The target is the Stage 0 sporulation protein A homolog from Pelotomaculum propionicicum: MKKRIMIVDDSVFARKMLHKILTSHNYEVVGEFESGCAAVSEYKNLNPDLVTMDIIMDGMNGLEALNQILSIDPFAKIIVVSSHNNKDFIELALQAGALYFIVKPYAKDHLLQVVEDVLSVHVR

The starting design is a 77-residue minibinder: SEITVDELAERIIDYIAEEFPELRDEGVRWVRQAQRRMPDDSAARLSVLGSILEVLADEKEPNERLQEIVADIRRRL

Predicted starting complex, target first:
């Protein structure tokens, strides 16, 4: 019974990295989107267990996408994965409702531990 | 006989630039950011490099050059 993960990142390489790591460790990638707008449109239809989302994307601001997904599903589990490591930026993402923030690049085991924690009894 | 993590990173950058032109800018940025953000954590840097190589190996059949880089990383882990 695989957990179902949605990936939102406008970077082709970032999406390939997440896809490879997640599918190699018994997760299902149910959707990949390069814009916040597309991700918001498909969230309810895909009904993922977890969303990984880059905040910095063309078009819809990633924080706006985060807010809109949480409006659709207040129990959405969202990990922000971003190249920005500014503490104010991290704080904004967490205040907006992200359950965890991962800075790119990340070690594989760190990503997997965070995903497990967010999906399990260790996070809502 | 053992090259440094920085030397491994440079080999990976060269490999991406030559073999994966569409991924060059993003792939190189990930390698450089690991060097910059994890300067004292060789295990984390090697993990990032290994994951990058796994992605590259899925994109195109590994050649001898990629296999040598992977072997060097595995020896250091």
């Amino acid at each position: 019974m695989k957990k179902r993960i949605m990936i939102v990142d406008d970077s082709v390489f970032a999406r390939k990295m997440l896809h490879k790591i997640l599918t190699s460790h018994n997760y299902e990638v149910v959707g990949e989107f390069e814009s916040g707008c597309a991700a918001v449109s498909e969230y309810k239809n895909l009904n993922p267990d977890l969303v990984t989302m880059d905040i910095i994307m063309d078009g819809m601001n990633g924080l706006e996408a985060l807010n809109q997904i949480l409006s659709i599903d207040p129990f959405a589990k969202i990990i922000v994965v971003s190249s920005h490591n500014n503490k104010d930026f991290i704080e904004l993402a967490l205040q907006a409702g992200a359950l965890y923030f991962i800075v790119k690049p990340y070690a594989k085991d760190h990503l997997l531990q965070v995903v497990e924690d967010v999906l399990s009894v260790h996070v809502r | 006989s053992e090259i440094t993590v920085d030397e491994l990173a440079e080999r990976i950058i060269d490999y991406i630039a030559e073999e994966f032109p569409e991924l060059r800018d993003e792939g190189v940025r990930w390698v450089r950011q690991a060097q910059r953000r994890m300067p004292d954590d060789s295990a984390a840097r090697l993990s990032v490099l290994g994951s990058i190589l796994e992605v590259l190996a899925d994109e195109k059949e590994p050649n001898e050059r990629l296999q040598e880089i992977v072997a060097d990383i595995r020896r250091r882990l």

The site on the target combines a helix carrying F13, A14 and M17 with a loop running from K104 to A107. Its middle is largely hydrophobic, with K16, K20 and K108 providing positive charge around it. From helix 2, binder W30 spans both target segments. From helix 3, binder V48, I52 and V55 add nonpolar contacts, while D58 and E59 form salt bridges with target K20 and K16, respectively.

Every structure and binding effect described here is computed, not measured. Each candidate mutates the incumbent, the best binder so far, and is compared with it.

The first candidate, E54->D, leaves predicted binding about the same. This helix 3 residue lies against target K20, and aspartate keeps both that contact and the negative charge despite being one methylene shorter. The starting design remains the incumbent.

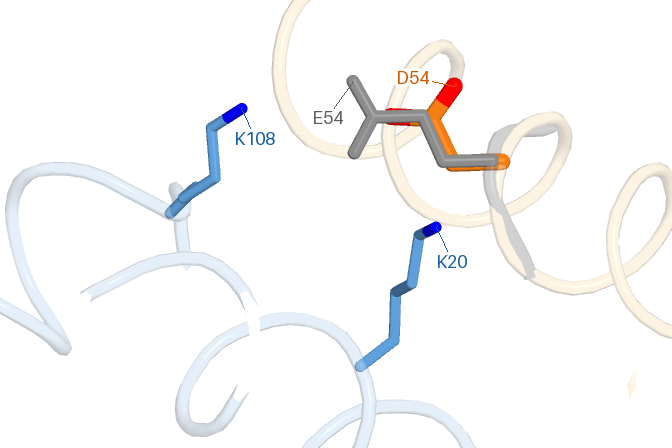
E54->D near target K20 and K108, with the old side chain gray, the new one orange and target residues blue. In every panel, a dashed line is a polar contact in that particular model; the discussion ignores those that don't recur across predictions.

Pairing E26->G with E54->S makes no real difference by the score, and neither is kept. On helix 2, binder E26 hydrogen-bonds to target S11 and the backbone of F13, whereas glycine only grazes F13. Serine at 54 likewise gives up most of the contact with target K20. Either both glutamates are dispensable, or new contacts from binder L23 to target K16 and binder M38 to target P105 compensate.

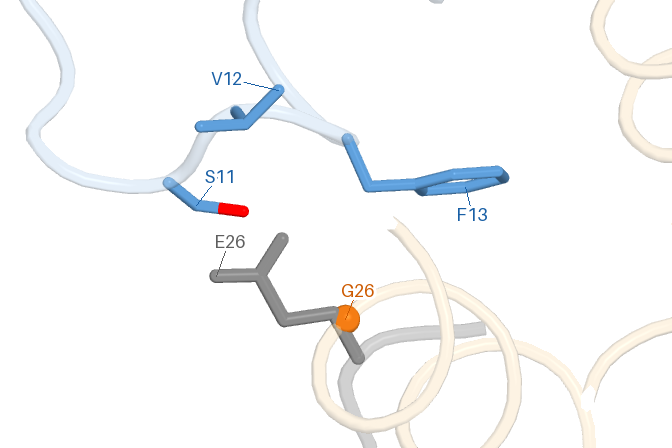
E26->G beside target S11, V12 and F13.

With A34->D, predicted binding is much weaker. The helix 2 alanine just brushes target P105, and aspartate presses against it. Binder R37 shifts a hydrogen bond from the backbone of target S83 to that of P105, and binder S47 loses its hold on target A107 and K108. A carboxylate is costly to strip of water, so placing one against a nonpolar proline ring is a likely cause.

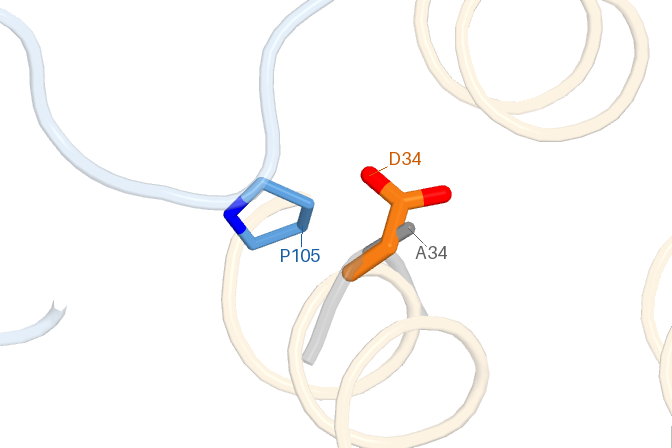
A34->D next to target P105.

A34->Q together with E59->S is far inferior by the score. The complex cannot be modelled reliably, so there are no new contacts to read. Glutamine may crowd target P105, and serine cannot reproduce the salt bridge to target K16, but the two effects cannot be separated.

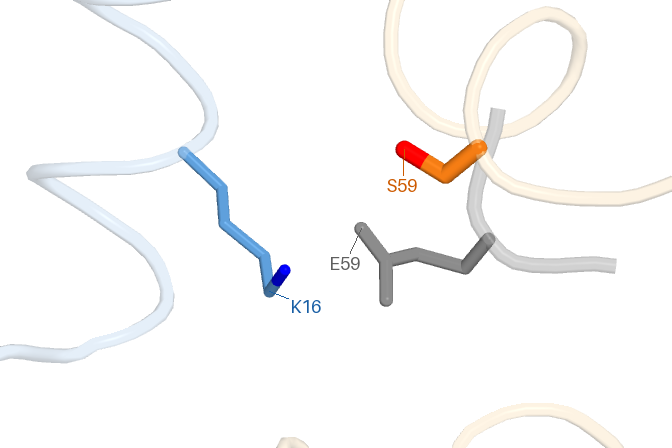
E59->S with target K16.

Combining E26->I and E59->N gives much weaker predicted binding. The binder's placement is again uncertain. Isoleucine has no side-chain group to hydrogen-bond with target S11 or F13, and asparagine has no charge to pair with target K16. Either mutation could be responsible.

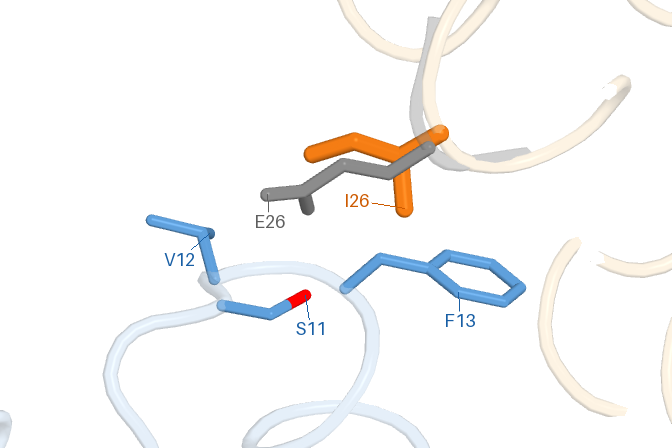
E26->I alongside target S11, V12 and F13.

On its own, E26->F is far inferior by the score. No dependable bound arrangement emerges, but the earlier glycine is a useful comparison. It also removes the glutamate's hydrogen bonds, yet that candidate holds level. The trouble here is therefore more plausibly a bulky nonpolar group beside target S11 and F13 than the missing bonds alone.

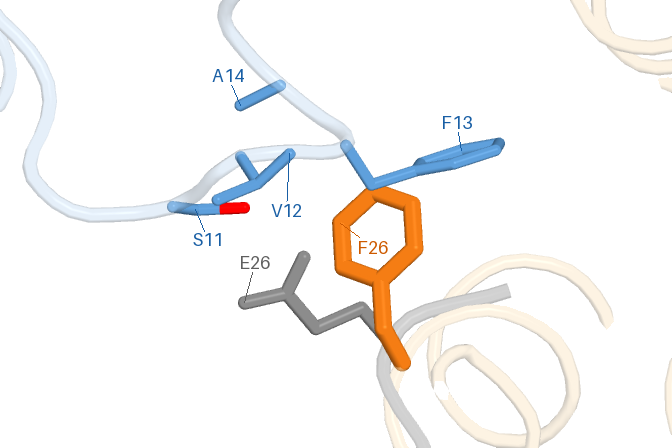
E26->F laid onto the earlier design's pose, with target S11, V12, F13 and A14.

For Q33->H plus E54->D, predicted binding falls sharply. Histidine on helix 2 retains the glutamine's contact with target P105, aspartate stays against target K20, and binder V55 adds a contact with target F13, so the contacts do not explain the drop. Since E54->D alone is neutral, suspicion falls on the histidine.

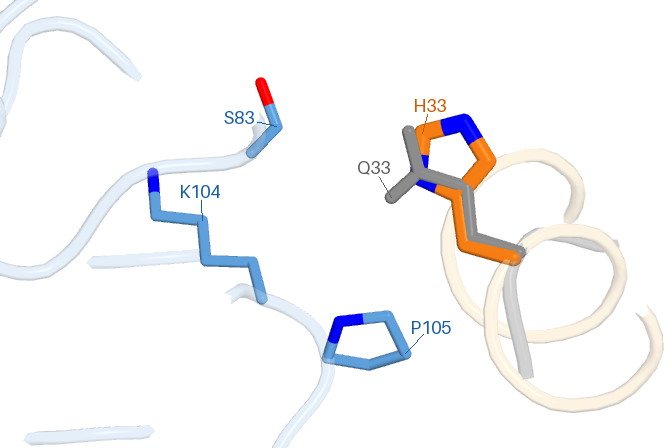
Q33->H near target S83, K104 and P105.

The candidate with L23->I and V48->I roughly ties the incumbent, which is still the starting design. Binder position 23 touches target F13 either way, while the larger residue at 48 reaches beyond target P105 to Y106 and A107. Losses elsewhere may offset this: binder E26 drops its hydrogen bond to target F13, and binder S47 and S51 ease away from target A107 and M17, respectively.

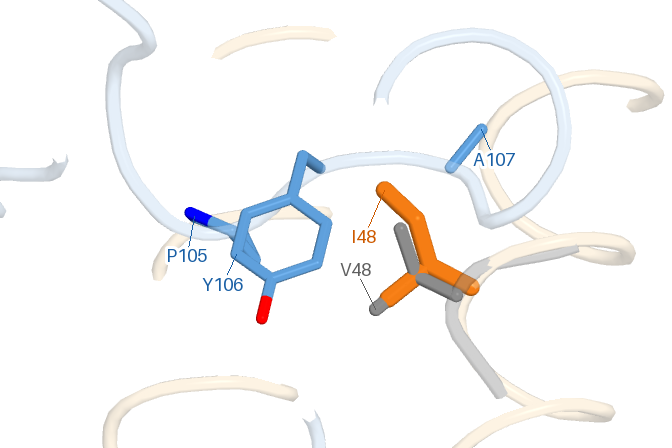
V48->I with target P105, Y106 and A107.

With Q33->E and M38->F, predicted binding is stronger, and this candidate becomes the incumbent. Glutamate at 33 stays against target P105. In the loop after helix 2, methionine's contact with target Y106 gives way to a glancing one between phenylalanine and P105. Binder R37 also moves, releasing target S83 and hydrogen-bonding to the backbone of V103 and P105. Arginine suits exposed backbone carbonyls, so this rearrangement may help, but neither mutation can take sole credit.

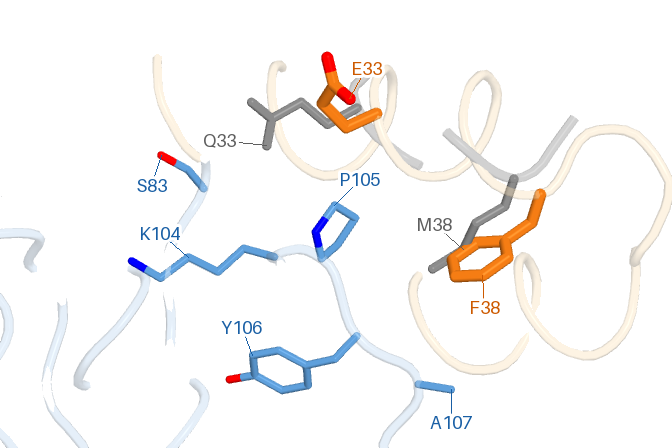
Q33->E and M38->F with target S83, K104, P105, Y106 and A107.

I52->V weakens predicted binding. The helix 3 isoleucine touches both F13 and M17 of the target, while valine, one carbon smaller, reaches only F13. That probably leaves the hydrophobic center less well filled, and isoleucine stays.

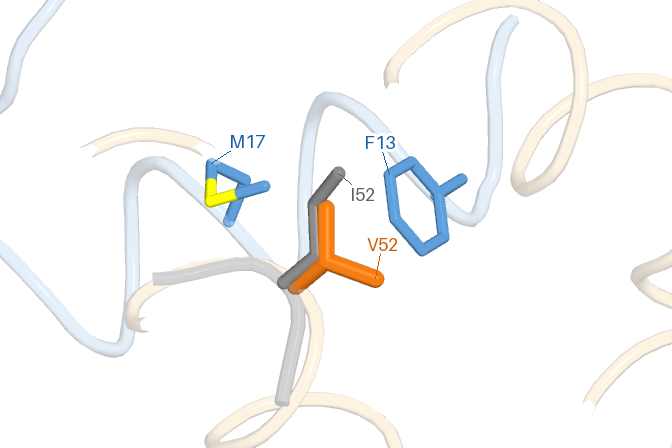
I52->V beside target F13 and M17.

The mutation L66->H is far superior by the score and joins Q33->E and M38->F in the incumbent. Position 66 is on helix 4, where neither leucine nor histidine makes a persistent contact with the target. An effect on the binder's own fold is conceivable, but the contacts offer no explanation.

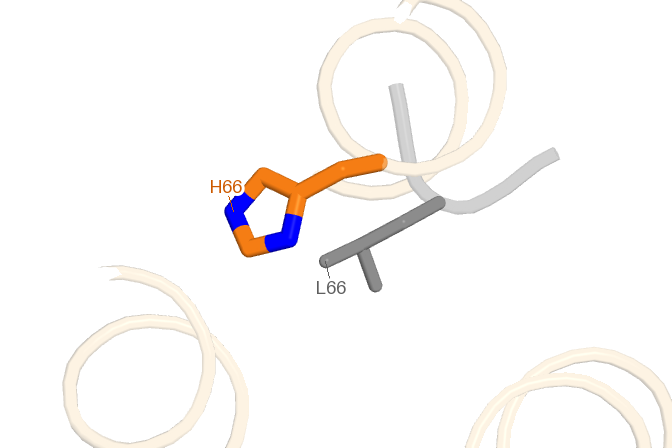
L66->H, with no target residue close enough to be drawn.

When S51->R and E54->M are made together, predicted binding is much weaker. In the incumbent, the small S51 on helix 3 sits against target M17, and binder E54 touches target K20 while now forming a salt bridge with K108. The candidate has no trustworthy docked structure. Adding a long cation and removing an anion near two lysines could be unfavorable in both size and charge, though neither mutation is tested alone.

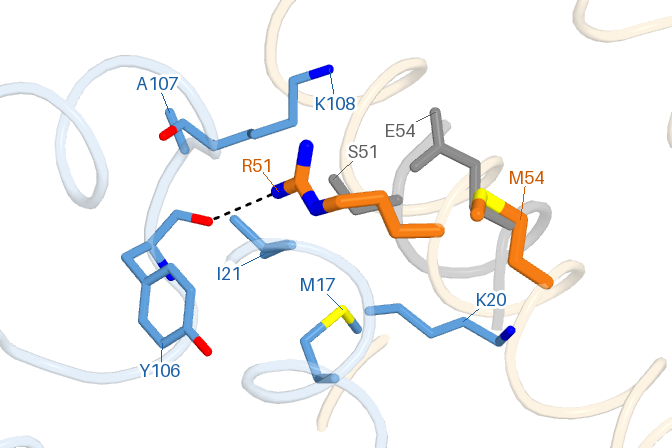
S51->R and E54->M among target M17, K20, I21, Y106, A107 and K108.

F38->L comes out inferior by the score. The phenylalanine's light touch on target P105 disappears with leucine, although binder V48 gains a contact with target Y106. So small a contact hardly accounts for the result, and the ring may instead help shape the binder's loop. Phenylalanine is retained.

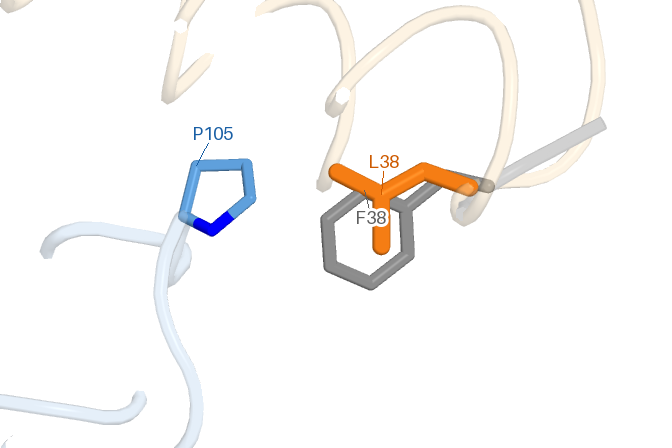
F38->L near target P105.

A34->V with V55->Q makes predicted binding far weaker. Valine at 34 only skims target P105, as alanine does. Glutamine at 55 keeps the contacts with target K16 and M17, adds F13 and hydrogen-bonds to the M17 backbone. Meanwhile binder W30, I52 and E54 lose contact with target A14, M17 and K20, respectively. A longer polar residue may disturb its neighbors' fit, but valine at 34 could also contribute.

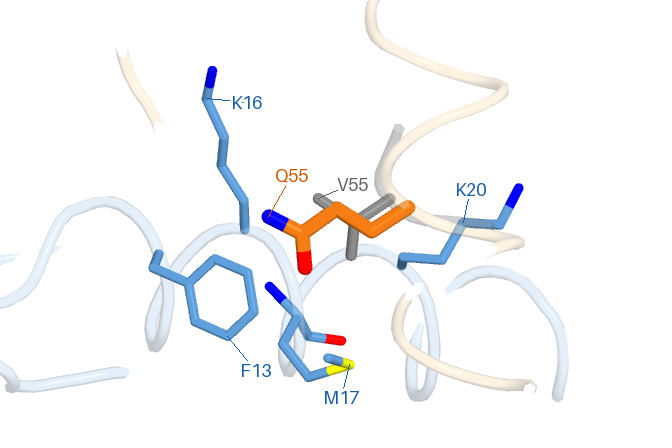
V55->Q with target F13, K16, M17 and K20.

After R45->F, predicted binding is essentially unchanged, and the mutation is not adopted. Although position 45 is on helix 3, neither side chain engages the target consistently, which may be why such different chemistry matters so little.

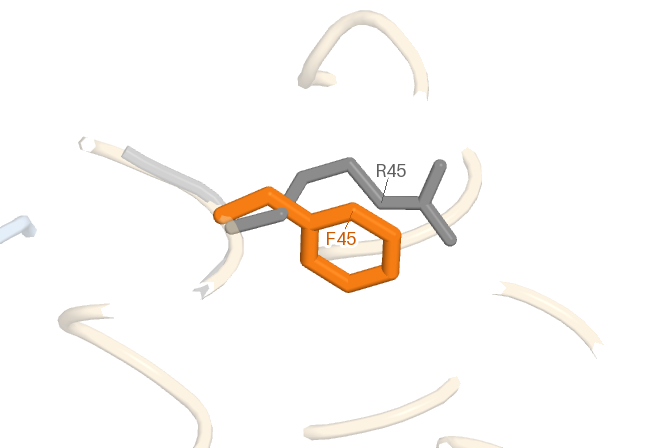
R45->F, with no target residue near enough to show.

E54->D and R76->Q together are level with the incumbent by the score, so it stands. Aspartate keeps the contact with target K20 but loses the salt bridge to K108, suggesting that this bridge is not essential. Position 76, on helix 4, has no lasting target contact before or after.

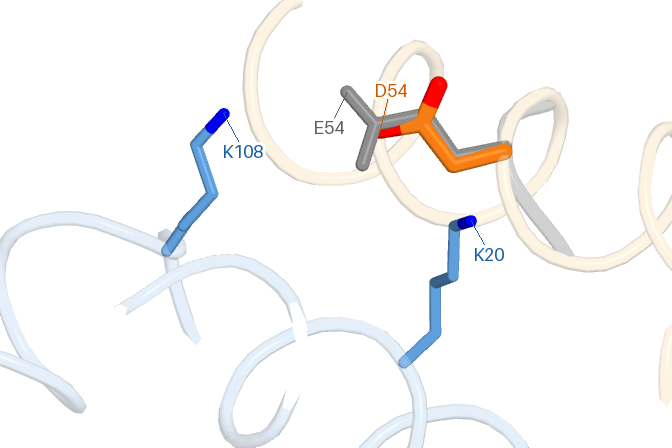
E54->D beside target K20 and K108.

With I52->F, predicted binding is much weaker. The ring touches target F13 but no longer M17. Binder V48 and V55 pick up contacts with target A107 and K20, yet binder W30 loses target A14, and binder S47 loses target A107 and K108. Phenylalanine appears too large for this spot and probably shifts the surrounding interface.

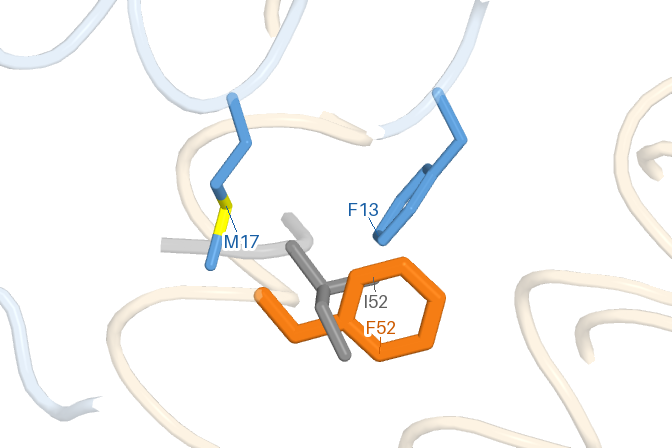
I52->F next to target F13 and M17.

The best design overall carries Q33->E, M38->F and L66->H, and has a confidently modelled interface and far stronger predicted binding than the start: SEITVDELAERIIDYIAEEFPELRDEGVRWVREAQRRFPDDSAARLSVLGSILEVLADEKEPNERHQEIVADIRRRL

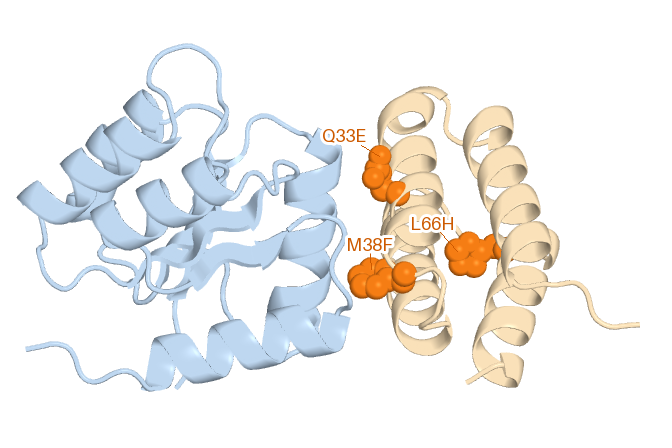
The whole final complex, with the target pale blue, the binder pale orange and side chains that differ from the start as orange spheres.

The predictions favor a binder that covers target F13, M17 and P105 with closely fitted nonpolar side chains. Binder W30 spans this patch, supported by L23, V48, I52 and V55, though W30 itself is never mutated. Isoleucine suits position 52 better than either smaller valine or larger phenylalanine, while isoleucines at 23 and 48 are tolerated together.

Around that center, binder R37 and S47 hydrogen-bond to the target backbone, and the acidic binder residues E54, D58 and E59 face target lysines. Position 54 accepts aspartate, or serine alongside glycine at 26. Both candidates lacking E59 fare badly, but each carries a second mutation, so keeping it is a precaution. The predictions also favor E33 paired with F38, phenylalanine over leucine at 38, and histidine at 66, whose large benefit comes without a stable target contact.

They argue against aspartate at binder position 34 and phenylalanine at 26 or 52. Alanine is the safest choice at 34, since every candidate with a larger residue there is far inferior by the score. Histidine at 33, arginine at 51 and glutamine at 55 also deserve caution, although the evidence against each comes only from paired mutations.